# A nanobody against a DUF424 protein

The target was a DUF424-containing protein from a mine drainage metagenome, or possibly one domain of it.

Target sequence: MAPDPVEPDLGYVMRVHRVRAEFLVAACDAELLGRDLPVGTAGRTVKVTPEFYGERRVTRDELLWALQRATIANLLGARTLRLAQEGGFVDPTDAGDLGGVPHAEIFAMLG

Starting nanobody, numbered sequentially along the chain: EVQLQASGGGLVQAGGSLRLSCAASGSILSVHVWAWYRQSPGKERELVAKSNSGGTIYADSVKGRFTISNDAAKNTVDLQMNSLKPEDTAVYYCNALVLIIEDGELIPYSVWGQGTQVTVSS

The predicted pose of the binder on its target:
């Protein structure tokens, strides 16, 4: 017997940014919030903040629903990328990394 | 602060080619979207092409003739325009949705370059 849903999976955070014509969905594995990631050359870092990636925990269904509406997505973390790949939003061969963490920027096809 | 610098416009005969270039300067973590827009006198600014790592979109009027490409290491975007027609005459603008780091925080915003005139004579 498959397990009953007892509680939504809340392993993600997400925030929507509206910039001109773009509906940018920023999402990451919730456990990444607060980390400092090395970027570029030595000494430069970026913090994974709720101001960009969101503070409210969201379910996998909520994230997938948002990705269907996004014009751009910025996705960080292995769990987030795997979900997006399973949903058909990102080609596994196009995923990169940000400071050693799986990362993808995707561009939704219009129409 | 990010600035976009466009170049490559000019006068060309119909059937000819031009390559527009646009370079971003400033402290940029990444460019989420590169775009080229154009505006003819008396008309609304229209999208010509959009691109990032996930794909490319072209206006129907330029498909097969124009190619957008970018160099992430240099933070540049180009628009190769082939088989130019008089109706391609316009001021072309580059645009980027950039992600910067400010006080350790990621900030997305849209930035525009100055226009560059493209004139296609018959």
């Amino acid at each position: 017997m498959a397990p009953d849903p007892v509680e939504p999976d809340l392993g993600y955070v997400m925030r929507v940014h509206r910039v001109r014509a773009e509906f940018l969905v920023a999402a990451c594995d919730a456990e990444l919030l607060g980390r400092d990631l090395p970027v570029g050359t030595a000494g430069r870092t970026v913090k994974v903040t709720p101001e960009f990636y969101g503070e409210r925990r969201v379910t996998r269904d909520e994230l997938l629903w948002a990705l269907q509406r996004a014009t751009i997505a910025n996705l960080l973390g292995a769990r987030t990328l795997r979900l997006a790949q399973e949903g058909g939003f990102v080609d596994p061969t196009d995923a990169g990394d940000l400071g050693g963490v799986p990362h993808a920027e995707i561009f939704a096809m219009l129409g | 602060e990010v600035q976009l610098q466009a170049s490559g416009g000019g006068l060309v005969q119909a059937g000819g080619s031009l390559r527009l270039s646009c370079a971003a300067s400033g402290s940029i973590l990444s460019v989420h979207v590169w775009a080229w827009y154009r505006q003819s006198p008396g008309k609304e600014r229209e999208l010509v092409a959009k691109s990032n790592s996930g794909g490319t979109i072209y206006a129907d009027s330029v498909k097969g003739r124009f190619t957008i490409s970018n160099d992430a290491a240099k933070n540049t975007v180009d628009l190769q325009m082939n088989s130019l027609k008089p109706e391609d005459t316009a001021v072309y603008y580059c645009n980027a949705l950039v992600l910067i780091i400010e006080d350790g925080e990621l900030i997305p915003y849209s930035v525009w370059g100055q226009g560059t005139q493209v004139t296609v004579s018959s």

All structures, and every gain, loss or tie in binding, were computed rather than measured.

## 1. His32Leu

The binder's His32, in CDR1, lay against the target's Leu24 and hydrogen-bonded to its Asn74 and Glu105. With leucine there, the predicted grip on the target tightened greatly. Leu32 gave up those bonds and settled against the target's Ile72 and Phe107, suggesting that nonpolar contact was worth more here than polar bonds that compete with water. This candidate became the current lead.

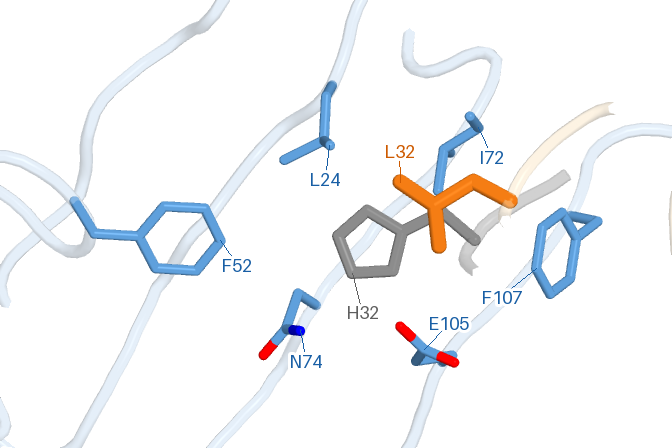
His32Leu, with the old side chain gray, the new one orange, and target residues including Ile72, Asn74, Glu105 and Phe107 blue. The close-ups each come from a single predicted structure, whose polar contacts are dashed; the text counts only contacts that most of the models share.

## 2. Leu32Ile

The binder's Leu32, resting on the target's Ile72 and Phe107, was exchanged for its isomer. Leu32Ile was likely a major setback. Isoleucine reached the same partners, but the binder's Asn52 lost touch with the target's Leu110. Branching next to the backbone may have suited the site poorly.

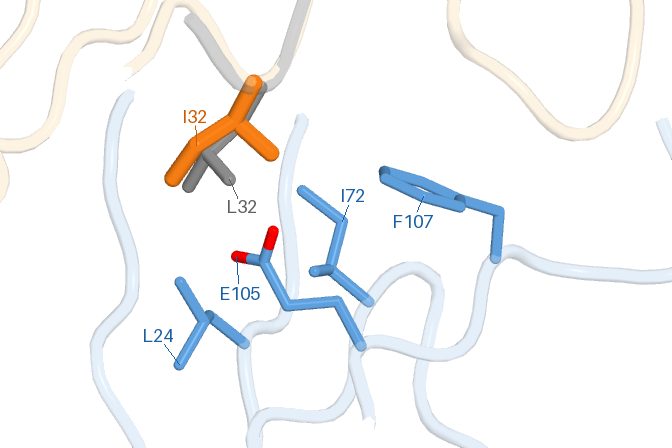
Leu32Ile beside the target's Leu24, Ile72, Glu105 and Phe107.

## 3. Leu32Val

The same leucine, against the target's Ile72 and Phe107, was next shortened to valine. This variant was predicted to bind far less favorably than the current lead. Both partners remained, but other contacts lapsed, including the hydrogen bond from the binder's Ser30 to the target's Glu105. Valine shares isoleucine's early branch, so shape appeared to matter as well as hydrophobicity.

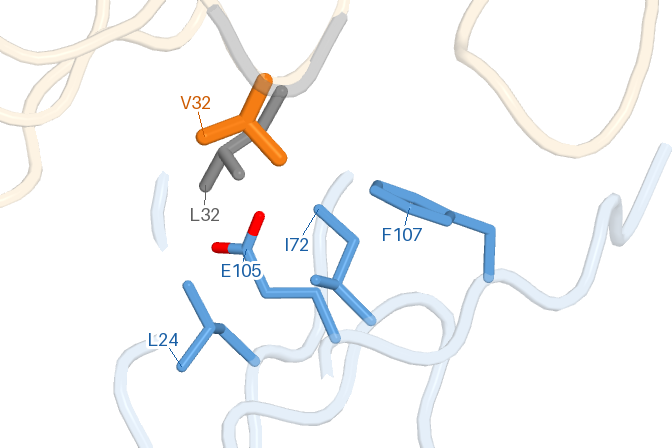
Leu32Val with the target's Leu24, Ile72, Glu105 and Phe107.

## 4. Gly104Trp

Gly104, in the binder's CDR3, formed a main-chain hydrogen bond with the target's Lys47. When it became tryptophan, predicted affinity fell. The bond survived and the ring met the target's Thr45, so lost contacts did not explain the result. The loop may have needed a backbone conformation that glycine adopts most easily.

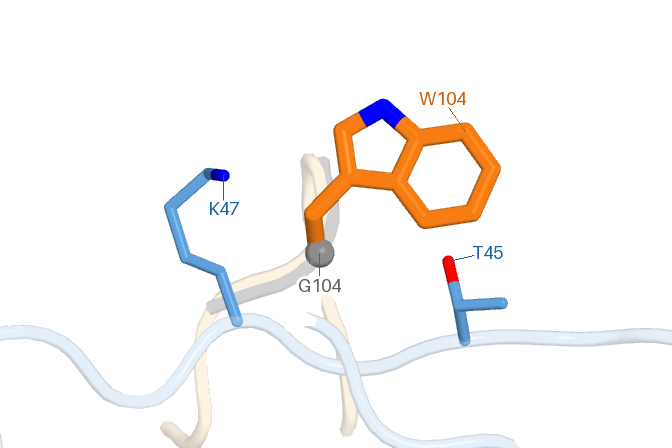
Gly104Trp near the target's Thr45 and Lys47.

## 5. Asn52Val

The binder's Asn52, in CDR2, touched the target's Phe107 and Leu110. With valine, the modelled grip loosened. Val52 kept only Phe107, while the binder's Leu32 lost that ring and its Ser30 lost the bond to the target's Glu105. A branched, nonpolar side chain here may have unsettled neighboring CDR1.

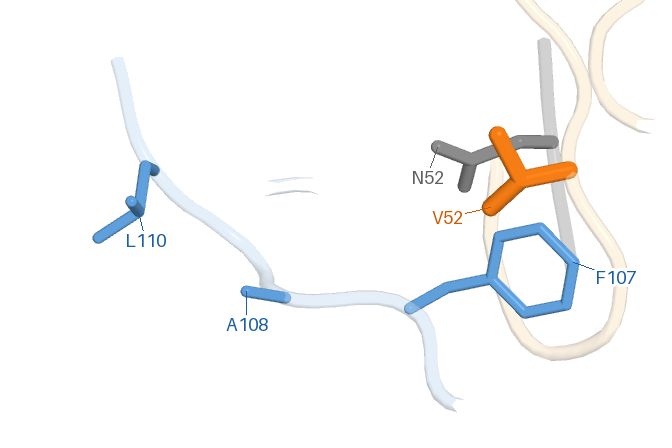
Asn52Val beside the target's Phe107, Ala108 and Leu110.

## 6. Leu106Asn

Leu106, in the binder's CDR3, nestled among the target's Val46, Phe52 and Tyr53. Replacing it with asparagine was predicted to be a severe setback. Asn106 retained only Phe52. A polar amide was probably a poor substitute in this hydrophobic cluster, covering less of it and being costly to strip of water.

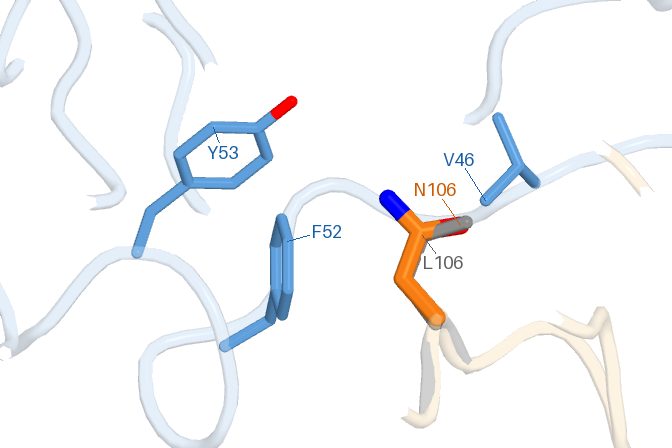
Leu106Asn among the target's Val46, Phe52 and Tyr53.

## 7. Ser53Pro

The binder's Ser53, in CDR2, sat against the target's Phe107. The proline variant was predicted to bind more favorably than the current lead, and took its place. The contact partner was unchanged. Proline may have stiffened the loop in a useful shape, or offered the aromatic ring a better nonpolar surface.

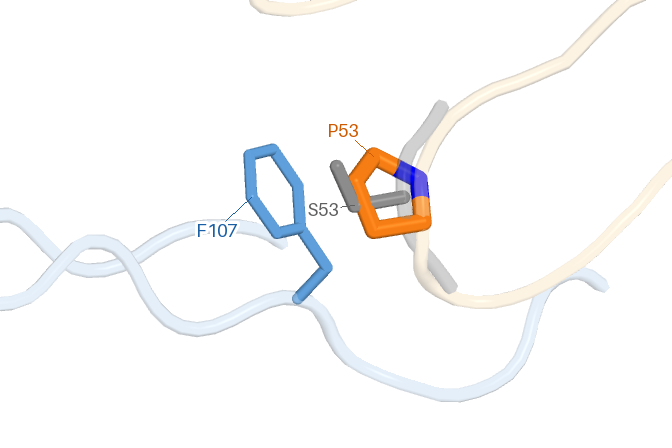
Ser53Pro next to the target's Phe107.

## 8. Leu97Pro

Leu97, near the start of the binder's CDR3, leaned on the target's Val19 and Glu22. When proline was introduced, predicted affinity fell steeply. The variant could not be placed reliably on the target, leaving its contacts unknown. Proline lacks a backbone amide hydrogen and may have disrupted the strand leading into the loop.

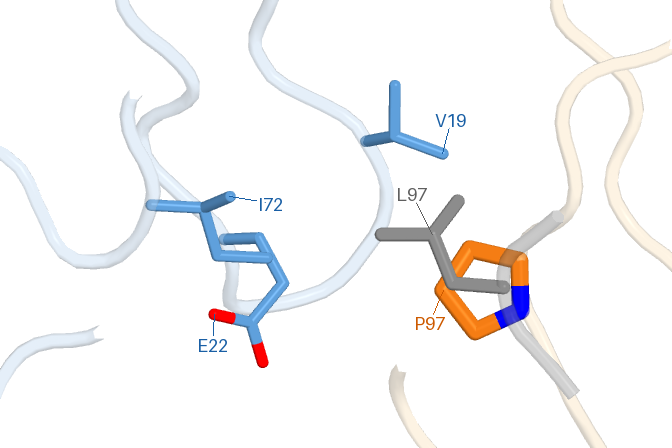
Leu97Pro, with the variant laid onto the earlier design's pose, near the target's Val19, Glu22 and Ile72.

## 9. Leu32Val + Gly55Tyr

The binder's Leu32 contacted the target's Ile72 and Phe107, while Gly55, in CDR2, only grazed the target's Leu110. With both replaced, the predicted grip loosened. Val32 kept leucine's partners, and Tyr55 reached the target's Phe107, Ala108 and Met109. However, the binder's Gly54 lost its main-chain bond to Leu110, and its Ile57 lost contact with that residue too. Valine was suspect from candidate 3, but the tyrosine's own effect could not be separated.

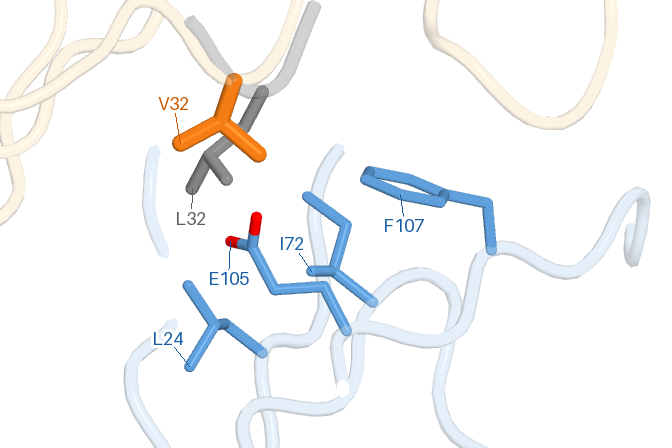
The Leu32Val replacement with the target's Leu24, Ile72, Glu105 and Phe107.

## 10. Leu99Glu

The binder's Leu99, in CDR3, rested on the target's Phe52. Leu99Glu was likely a step backward. The glutamate hydrogen-bonded to the target's Asn74, but left Phe52 and came close to the target's Glu105. Repulsion between like charges and the loss of nonpolar contact probably outweighed the new bond.

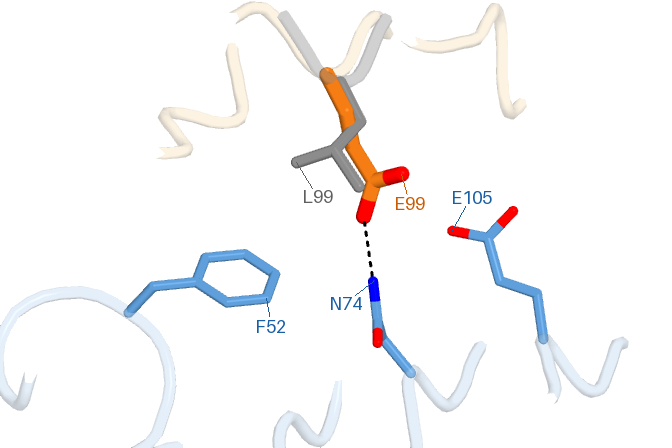
Leu99Glu near the target's Phe52, Asn74 and Glu105.

## 11. Pro53Ser + Pro108Val

The binder's Pro53 touched the target's Phe107, and Pro108, in CDR3, lay across the target's His17, Val19, Leu24 and Phe52. The double variant was computed to bind about as favorably as the current lead, which was kept. Ser53 still met Phe107, while Val108 held only His17 and Phe52. Since proline had earlier outperformed serine at 53, valine might have offset the reversion, but it was never tested alone.

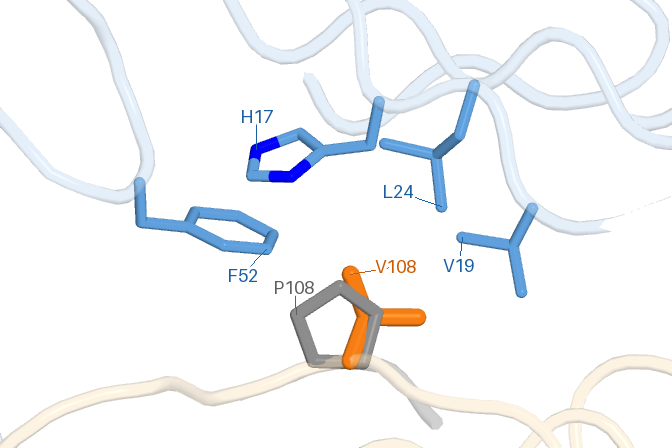
The Pro108Val replacement against the target's His17, Val19, Leu24 and Phe52.

## 12. Leu32Ile

The binder's Leu32, still against the target's Ile72 and Phe107, was again changed to isoleucine, now with Pro53 present. Predicted affinity fell, though less steeply than before. Ile32 kept both partners, but the binder's Ser30 lost its bond to the target's Glu105, and its Pro108 parted from the target's Leu24. Early branching again seemed to disturb the surrounding fit.

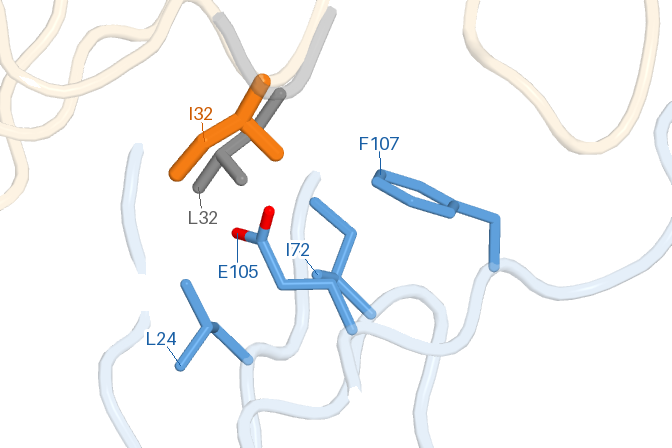
Leu32Ile shown with the target's Leu24, Ile72, Glu105 and Phe107.

## 13. Gly104Leu

The binder's Gly104, bonded through its backbone to the target's Lys47, was changed to leucine. The predicted grip loosened drastically. The binder adopted a different pose, in which Leu104 met the target's Val46, Tyr53 and Leu98 and the backbone bond was gone. Taken with the tryptophan result, this suggested that the loop tolerated bulk poorly here, even when the side chain found partners.

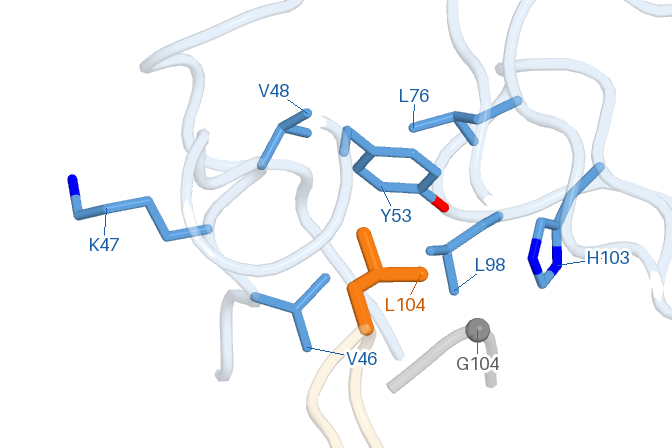
Gly104Leu, with the old binder laid onto the new pose, near the target's Val46, Lys47, Tyr53 and Leu98.

## 14. Ser51Glu + Leu99Phe

Ser51, in the binder's CDR2, just brushed the target's Leu110, and the binder's Leu99 lay on the target's Phe52. The pair of replacements was likely a wash, and neither was kept. Glu51 found no stable partner, whereas Phe99 touched both Phe52 and the target's Leu24. Elsewhere some contacts formed and others lapsed, including that of the binder's Leu32 with the target's Ile72. Position 99 seemed able to accept another hydrophobic residue, though opposing effects could have cancelled.

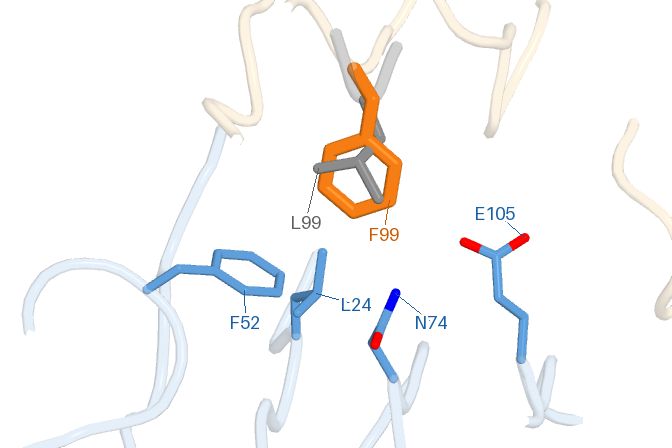
The Leu99Phe replacement near the target's Leu24, Phe52, Asn74 and Glu105.

## 15. Val33Ile + Ser110Asp

In the current lead, Val33 of CDR1 touched the target's Glu22, and Ser110 of CDR3 lay against the target's Arg20. The double variant was predicted to bind more favorably, and it became the current lead. Ile33 extended to the target's Ile72 while keeping Glu22, and Asp110 formed a salt bridge with Arg20. Either the added nonpolar contact or the charge pair could have been responsible.

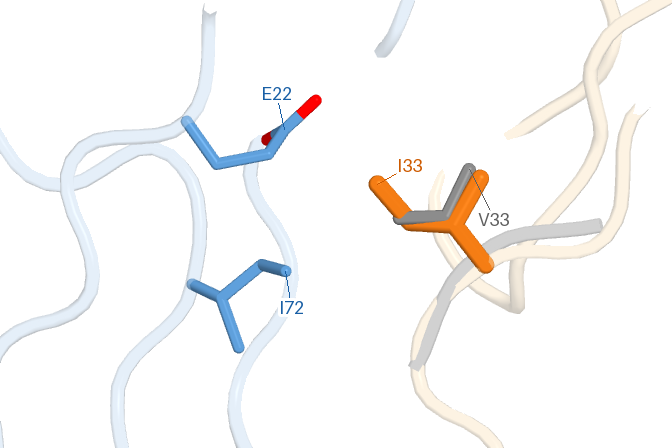
The Val33Ile replacement beside the target's Glu22 and Ile72.

## 16. Ile33Val

The binder's Ile33, spanning the target's Glu22 and Ile72, was returned to valine with Asp110 left in place. Predicted affinity held steady, and the current lead kept its isoleucine. Val33 lost Ile72 at no evident cost. This pointed to Asp110, and probably its salt bridge, as the main source of the preceding gain.

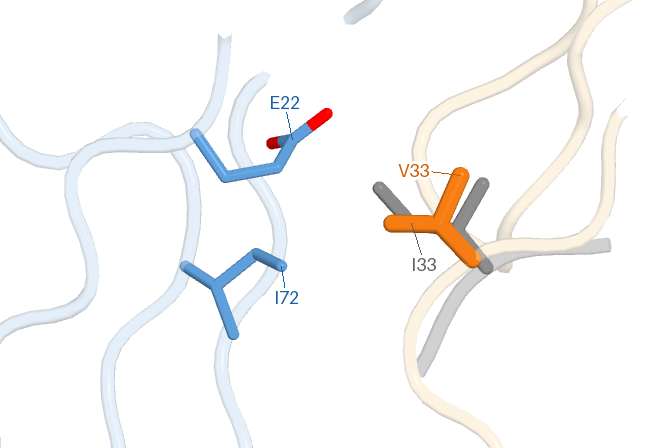
Ile33Val with the target's Glu22 and Ile72.

## 17. Thr56Ser

Thr56, in the binder's CDR2, made only glancing contact with the target's Leu110. With serine, the modelled grip neither tightened nor loosened, and threonine stayed. Ser56 was just as peripheral, so the missing methyl group had probably contributed little.

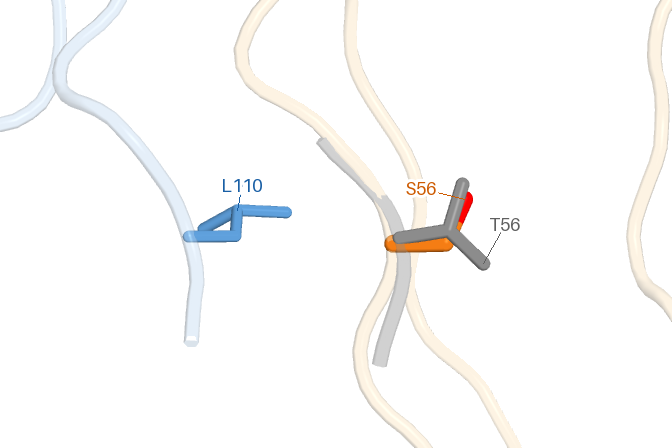
Thr56Ser near the target's Leu110.

## 18. Asn52Ser

The binder's Asn52 still rested on the target's Phe107 and Leu110. Asn52Ser was predicted to make little difference, and was not adopted. Serine only skimmed those residues and the target's Ala108. Asparagine's contacts thus seemed dispensable, and valine's earlier penalty more likely reflected its shape or nonpolar character.

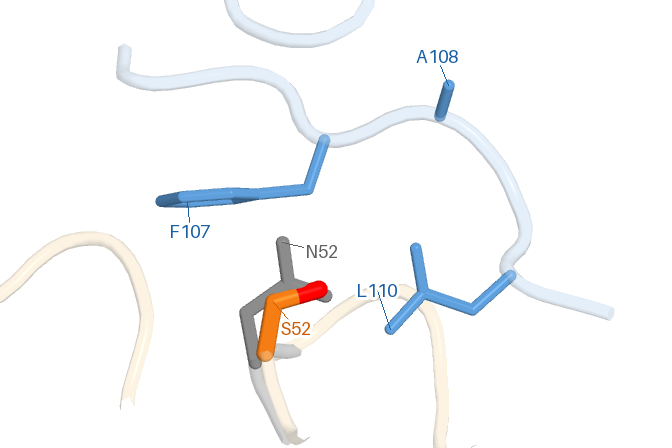
Asn52Ser beside the target's Phe107, Ala108 and Leu110.

## The resulting design

The best design was candidate 15, carrying His32Leu + Val33Ile + Ser53Pro + Ser110Asp. It was predicted to bind far better than the starting nanobody, through a confidently modelled interface.

Its sequence: EVQLQASGGGLVQAGGSLRLSCAASGSILSVLIWAWYRQSPGKERELVAKSNPGGTIYADSVKGRFTISNDAAKNTVDLQMNSLKPEDTAVYYCNALVLIIEDGELIPYDVWGQGTQVTVSS

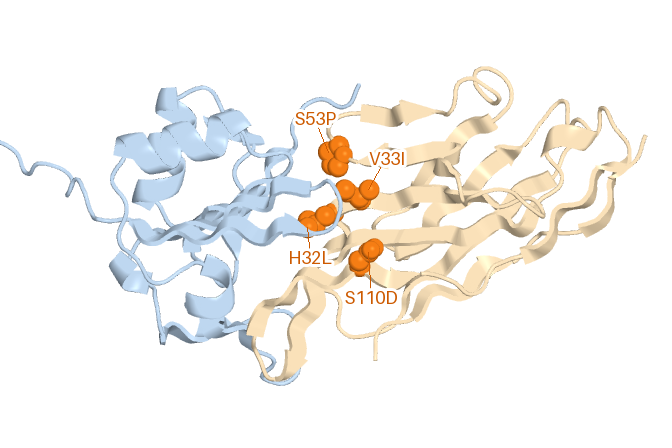
The whole final complex, with the target pale blue, the binder pale orange and the side chains that differ from the start as orange spheres.

## What the predictions favored

The predictions favored well-fitted nonpolar side chains on two hydrophobic patches of the target. At Ile72 and Phe107, that meant leucine at binder position 32, ahead of histidine, isoleucine or valine, with proline at 53 also meeting Phe107. Around the target's Val46, Phe52 and Tyr53, it meant leucine at binder position 106 and a hydrophobic residue at 99.

Alongside these, the models favored aspartate at binder position 110, opposite the target's Arg20, glycine at 104, bonded to the backbone of the target's Lys47, and leucine retained at 97, against the target's Val19 and Glu22. The salt bridge from the binder's Lys50 to Glu22 persisted in the best design but was never tested. There was some latitude in the binder: valine or isoleucine at 33, asparagine or serine at 52, and threonine or serine at 56.

The binder changes to avoid, by these predictions, were branching next to the backbone at 32 or 52, proline at 97, bulk at 104, a polar amide at 106, and a negative charge at 99, close to the target's Glu105.